Mutating a minibinder against ribonuclease VapC

Our target is ribonuclease VapC from Verrucomicrobiota: MTLIDTSAWIEFFRRKGDPAIKQWVARLISAGEAAYCCPVGFELKVGARPQELSAIETGLSFATRLPVEPAIWDAAADRHRHLKQKGITVPSSDLLIALTAVQFRASLLCRDQHFELIRANTDLPELRIDYR

We start from this 64-residue minibinder: MKKIIKLIKRIKTVLKELEKVLKKGDFKKYKEAIYILLYLLETRIEALIEAIEEYIRTKGGNNN

Modelled complex:
């Protein structure tokens, strides 16, 4: 199972998105391996233009939606504070996404380096990153 | 084989959703959803072709 980050979903939904990302996401969906967590679904829908919302809802309906349990919210807050003390700023949602991937033993498909920073600086060796 | 049958079932799911969207009749409103469904259909057909080719290759190799 692969938890797909917001940036990779955006490339999949864009008509002229990166063809390699579009193909990889589509193959994960076809294999029944695609997942997203609730914060990713929220970000996609909030960022969507009205004409894009139907496509996002349709595409996500073929993927598994993973909850972010209450304990993950607390753990994400603690880790965000720890990173901030080290001078490292990452989006709060990236911590929720990373911890959810670890909890479900999912690989994380992403397009930015925030997840590598999180893994290296908050002791998450079990976080498997597929950086594209 | 089970992988091939599973892919056929997944193709049926995409076709069912595409039919549902097309029956709404507002193609301009649902244009992007139709594109996504067609792209998913294409990808699943490609996966089915690959799975059939793999099955044939494996059966050919196992006939020794």

The target's site has a hydrophobic patch formed by the helical residues F12, F13, A26, I29, A55 and F62. Its polar residues include R15 and R49 in loops, and K22, Q51 and E52 in helices. The binder meets it mainly with helix 2, assisted by helix 1. All the structures and binding changes we discuss come from a computational model, not from measurement.

Our first mutant changes K to S at position 31 and Y to N at position 39, both in helix 2. Its predicted interaction with the target benefits greatly. K31 sits near the target's R15, positive against positive, whereas S31 makes a backbone hydrogen bond to it. N39 gives up the tyrosine's packing against the target's F12, K22 and A26, and the binder shifts. Relief of repulsion may help, but we cannot separate the two mutations. Both enter the parent sequence, the best design so far, on which we build.

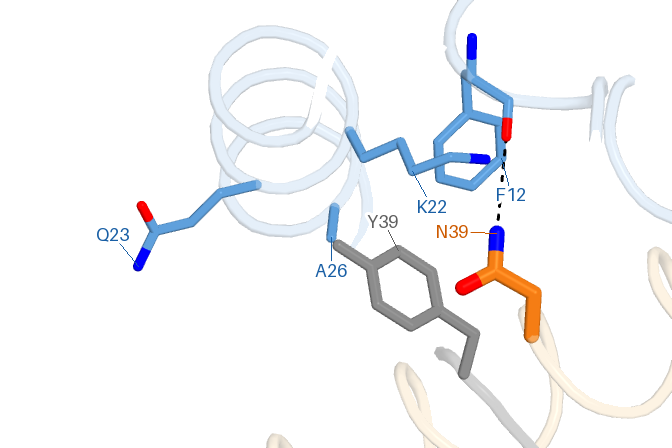
Y to N at position 39 near target F12, K22 and A26, with the old side chain gray, the new one orange and target residues blue. Here and below, any dashes link polar atoms that lie close in one sampled model; a bond that most other predictions lack is treated as absent in the text.

Next, the binder is altered by E to Q at position 32 and N to D at position 39. Its modelled grip loosens sharply. The parent's E32 forms a salt bridge with the target's R15, but the mutant cannot be placed reliably, so we have no new contacts to explain the loss.

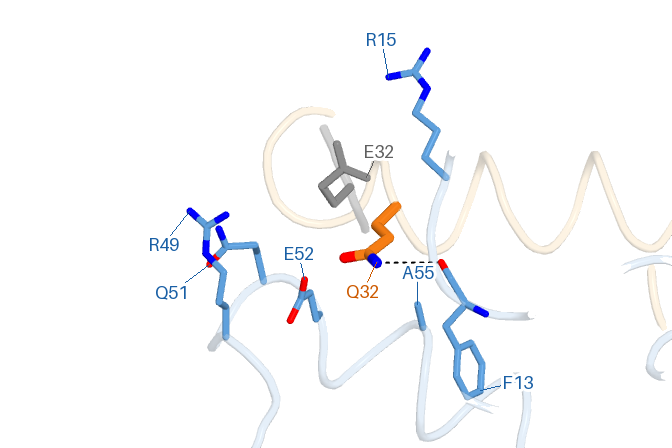
E to Q at position 32, with target R15, R49 and E52.

With K to P at position 29 and A to L at position 47, predicted binding is much reduced. L47 reaches the target's A31 as well as S30, but the binder moves and its S31 loses the hydrogen bond to target R15. Proline may also disturb helix 2, since it lacks a backbone amide hydrogen.

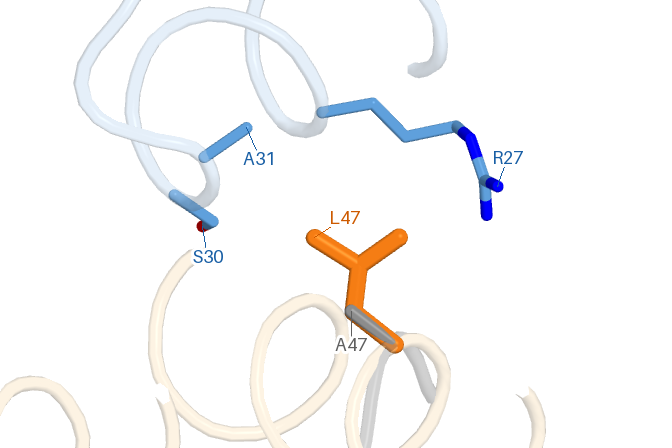
A to L at position 47 near target S30 and A31, with the old binder laid onto the new pose.

Changing E to Q at position 32 and L to F at position 37 is predicted to reduce affinity far below the parent's. Q32 loses the salt bridge to the target's R15, while F37 lies against target A55 and T58, as leucine does. The ring may fit less well there, though either mutation could contribute.

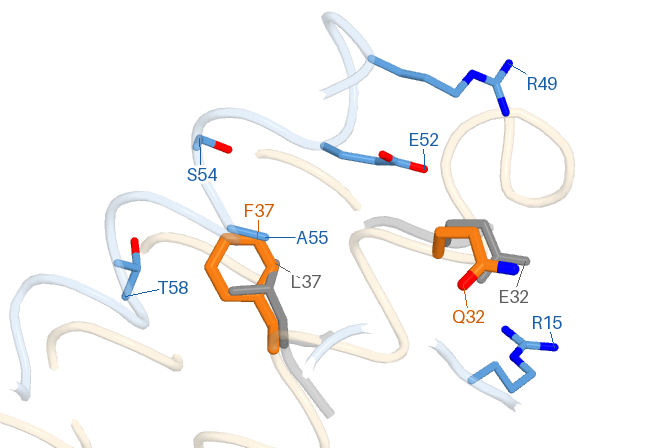
E to Q at position 32 and L to F at position 37, with target R15, E52, A55 and T58.

Now take Y to K at position 30 and A to G at position 33. The computed interaction suffers. Y30 rests against the target's Q51, but lysine finds no lasting partner, and the hydrogen bond and salt bridge to target R15 disappear. Glycine's flexibility may also weaken the helix.

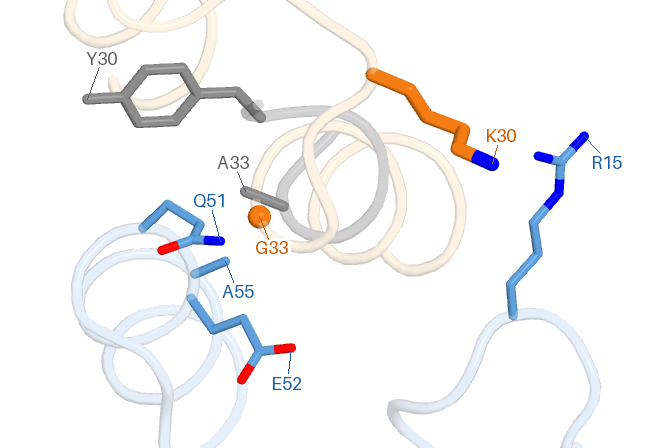
Y to K at position 30 and A to G at position 33, with target Q51, E52 and A55.

We alter the binder by T to I at position 43, and its predicted grip tightens. Threonine touches only the target's A26, while isoleucine also reaches F12 and I29. This single mutation earns the credit, probably because a larger nonpolar side chain covers more of the hydrophobic patch. I43 joins the parent sequence.

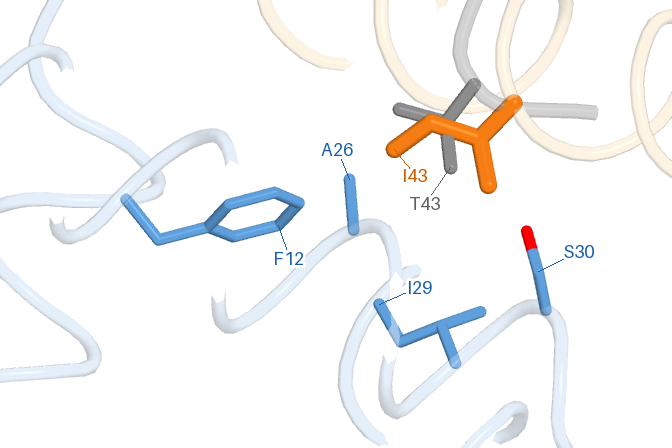
T to I at position 43, with target F12, A26 and I29.

With E to D at position 32 and R to H at position 44, binding is expected to be enhanced. The shorter acid forms salt bridges to both R15 and R49 of the target, despite sitting near its negative E52. H44 stays against target F62 but loses arginine's hydrogen bond to the I29 backbone, and the binder's R10 now bonds to the backbone of both those residues. Either mutation may be responsible, and we carry both forward.

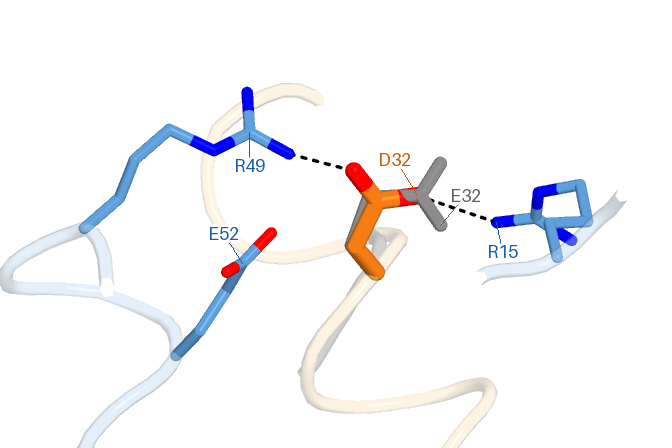
E to D at position 32, with target R15, R49 and E52.

Changing R to Q at position 10, in helix 1, is predicted to preserve the new parent's affinity. Glutamine loses both backbone hydrogen bonds but still leans on the target's F62, which suggests those bonds add little. The parent keeps R10.

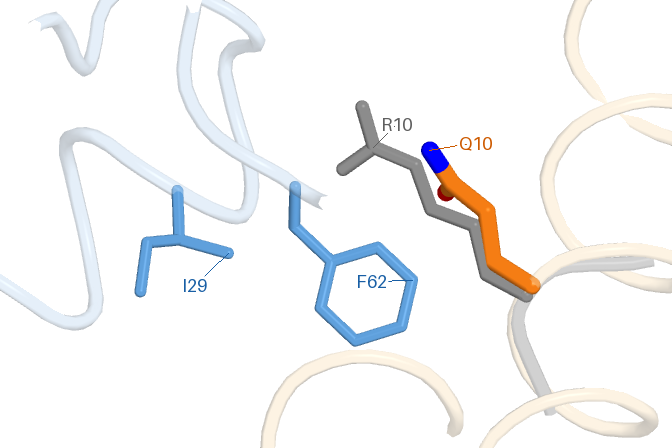
R to Q at position 10, with target I29 and F62.

The next mutant has Y to L at position 30 and A to M at position 33. Its modelled interaction suffers badly. L30 only grazes the target's Q51, while M33 presses against target Q51, E52 and A55, which alanine hardly reaches. More contact need not help, and methionine may crowd this largely polar spot.

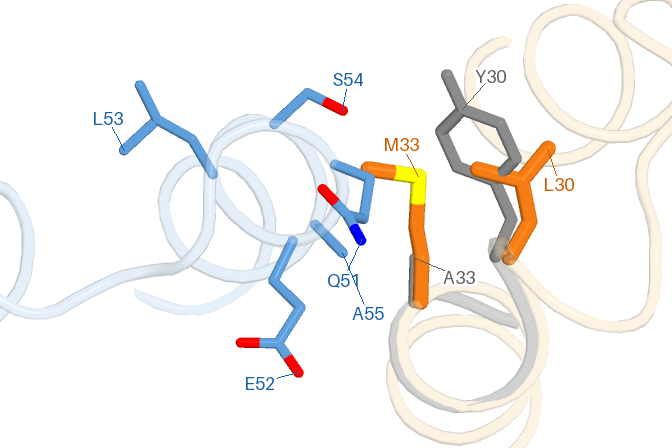
Y to L at position 30 and A to M at position 33, with target Q51, E52 and A55.

The binder now takes L to F at position 37 and A to W at position 47. Its computed grip loosens. F37 adds contact with the target's S54, and W47 hydrogen-bonds to target S30. In helix 1, however, T13 leaves target F62 and E17 loses its bond to target S54. Perhaps the bulky rings ease that helix away.

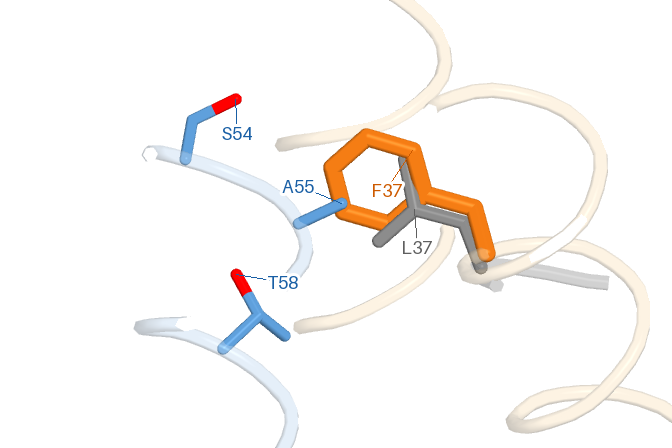
L to F at position 37, with target S54, A55 and T58.

With K to E at position 29 and Y to R at position 35, predicted binding is maintained. E29 gains a hydrogen bond to the target's Q51. R35 trades a bond to target K22 for one to the target's F13 backbone, but brings positive charge near its R15 and K22. Gains and costs may cancel, and the parent stands.

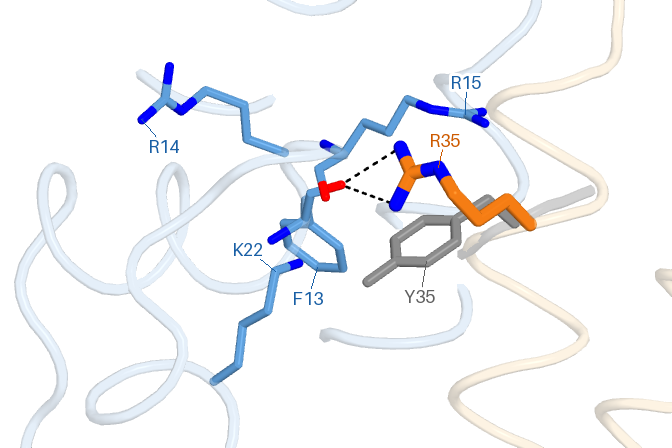
Y to R at position 35, with target F13, R15 and K22.

Changing T to I at position 13 and D to Q at position 32 is expected to preserve affinity. I13 touches the target's F62 as threonine does. Q32 loses both salt bridges, but also the repulsion from target E52, which may compensate. Neither mutation is kept.

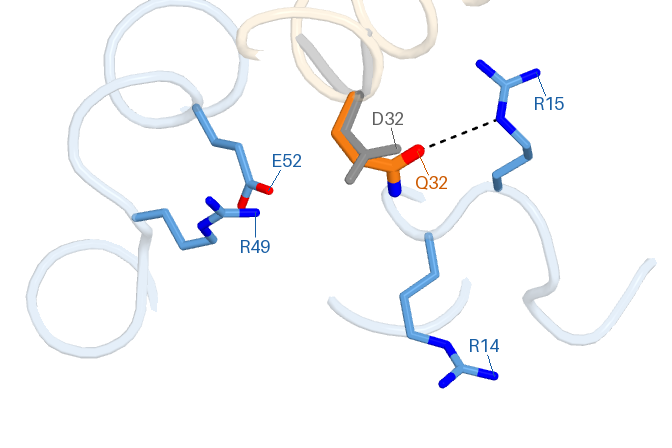
D to Q at position 32, with target R15, R49 and E52.

Consider E to F at position 17 with A to V at position 33. The predicted interaction suffers greatly. F17 exchanges a hydrogen bond to the target's S54 for contact with its T58, and V33 presses on target Q51 and E52. The binder's R10 and T13 also lose contacts. Extra bulk at 33 is again a suspect, though again it is not tested alone.

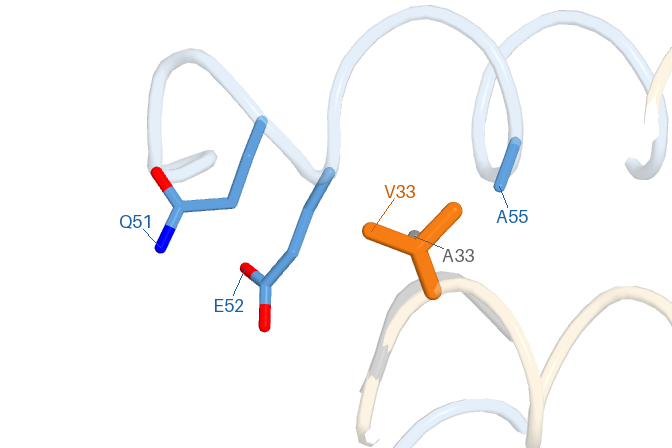
A to V at position 33, with target Q51, E52 and A55.

We alter the binder by D to L at position 32 and H to Q at position 44, and its modelled grip stays about the same. Leucine replaces the salt bridges with packing against the target's R14 and E52, and Q44 still meets target F62. Charge at 32 appears dispensable in this setting. The parent is unchanged.

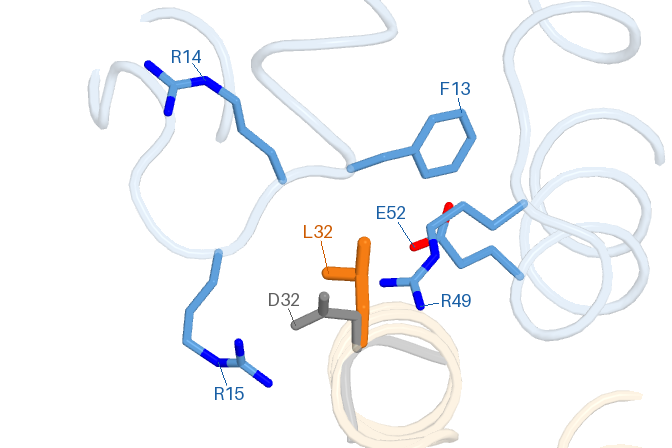
D to L at position 32, with target R14, R15, R49 and E52.

With Y to L at position 35 and L to N at position 40, computed binding falls steeply. L35 stays against the target's R15 but cannot hydrogen-bond to its K22. L40 nestles among target F12, T58, G59 and F62, whereas asparagine retains only F62. A polar amide in this hydrophobic centre is the likelier cause.

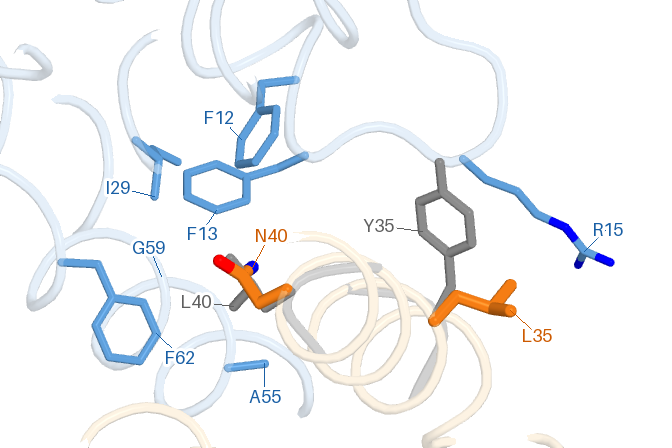
Y to L at position 35 and L to N at position 40, with target F12, R15, G59 and F62.

Changing T to I at position 13 and Y to D at position 35 is predicted to leave affinity near the parent's. I13 again touches the target's F62. D35 loses the bond to target K22 but forms a salt bridge with target R15, plausibly an even trade. Neither is carried forward.

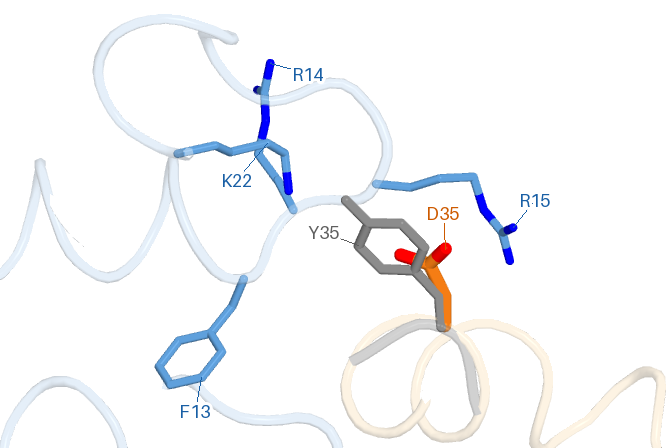
Y to D at position 35, with target R15 and K22.

Our best design therefore carries S31, D32, N39, I43 and H44, and is predicted to bind far better than the start, with a confidently modelled interface: MKKIIKLIKRIKTVLKELEKVLKKGDFKKYSDAIYILLNLLEIHIEALIEAIEEYIRTKGGNNN

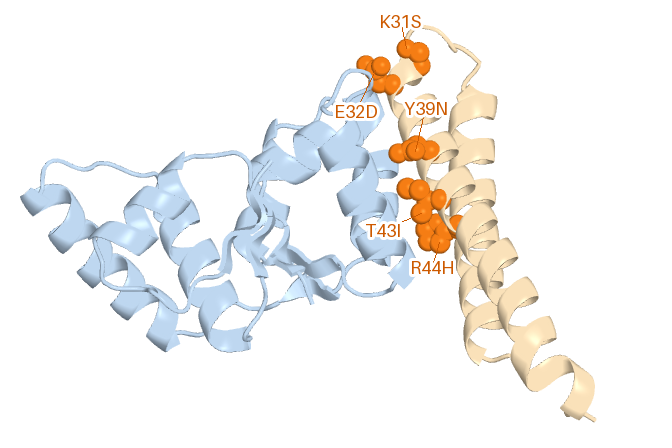
The final complex, with the target pale blue, the binder pale orange and the side chains that differ from the start as orange spheres.

So what does this target want? The predictions favor an aliphatic core on binder helix 2, with I36, L37, L40 and I43 covering the hydrophobic patch, while positions 10, 13, 14 and 44 gather around the target's F62. Near target R15, they favor a small neutral residue at binder position 31, tested only together with N39. Position 32 can hold aspartate, glutamine or leucine in the later designs, and position 35 accepts several side chains capable of polar bonds.

The predictions also favor keeping the binder's Y30 and A33, and avoiding a polar residue at 40, phenylalanine at 17 or 37, proline at 29, aspartate at 39 and bulk at 47. Those cautions all come from paired mutations, so they are less certain than the preference for isoleucine at 43.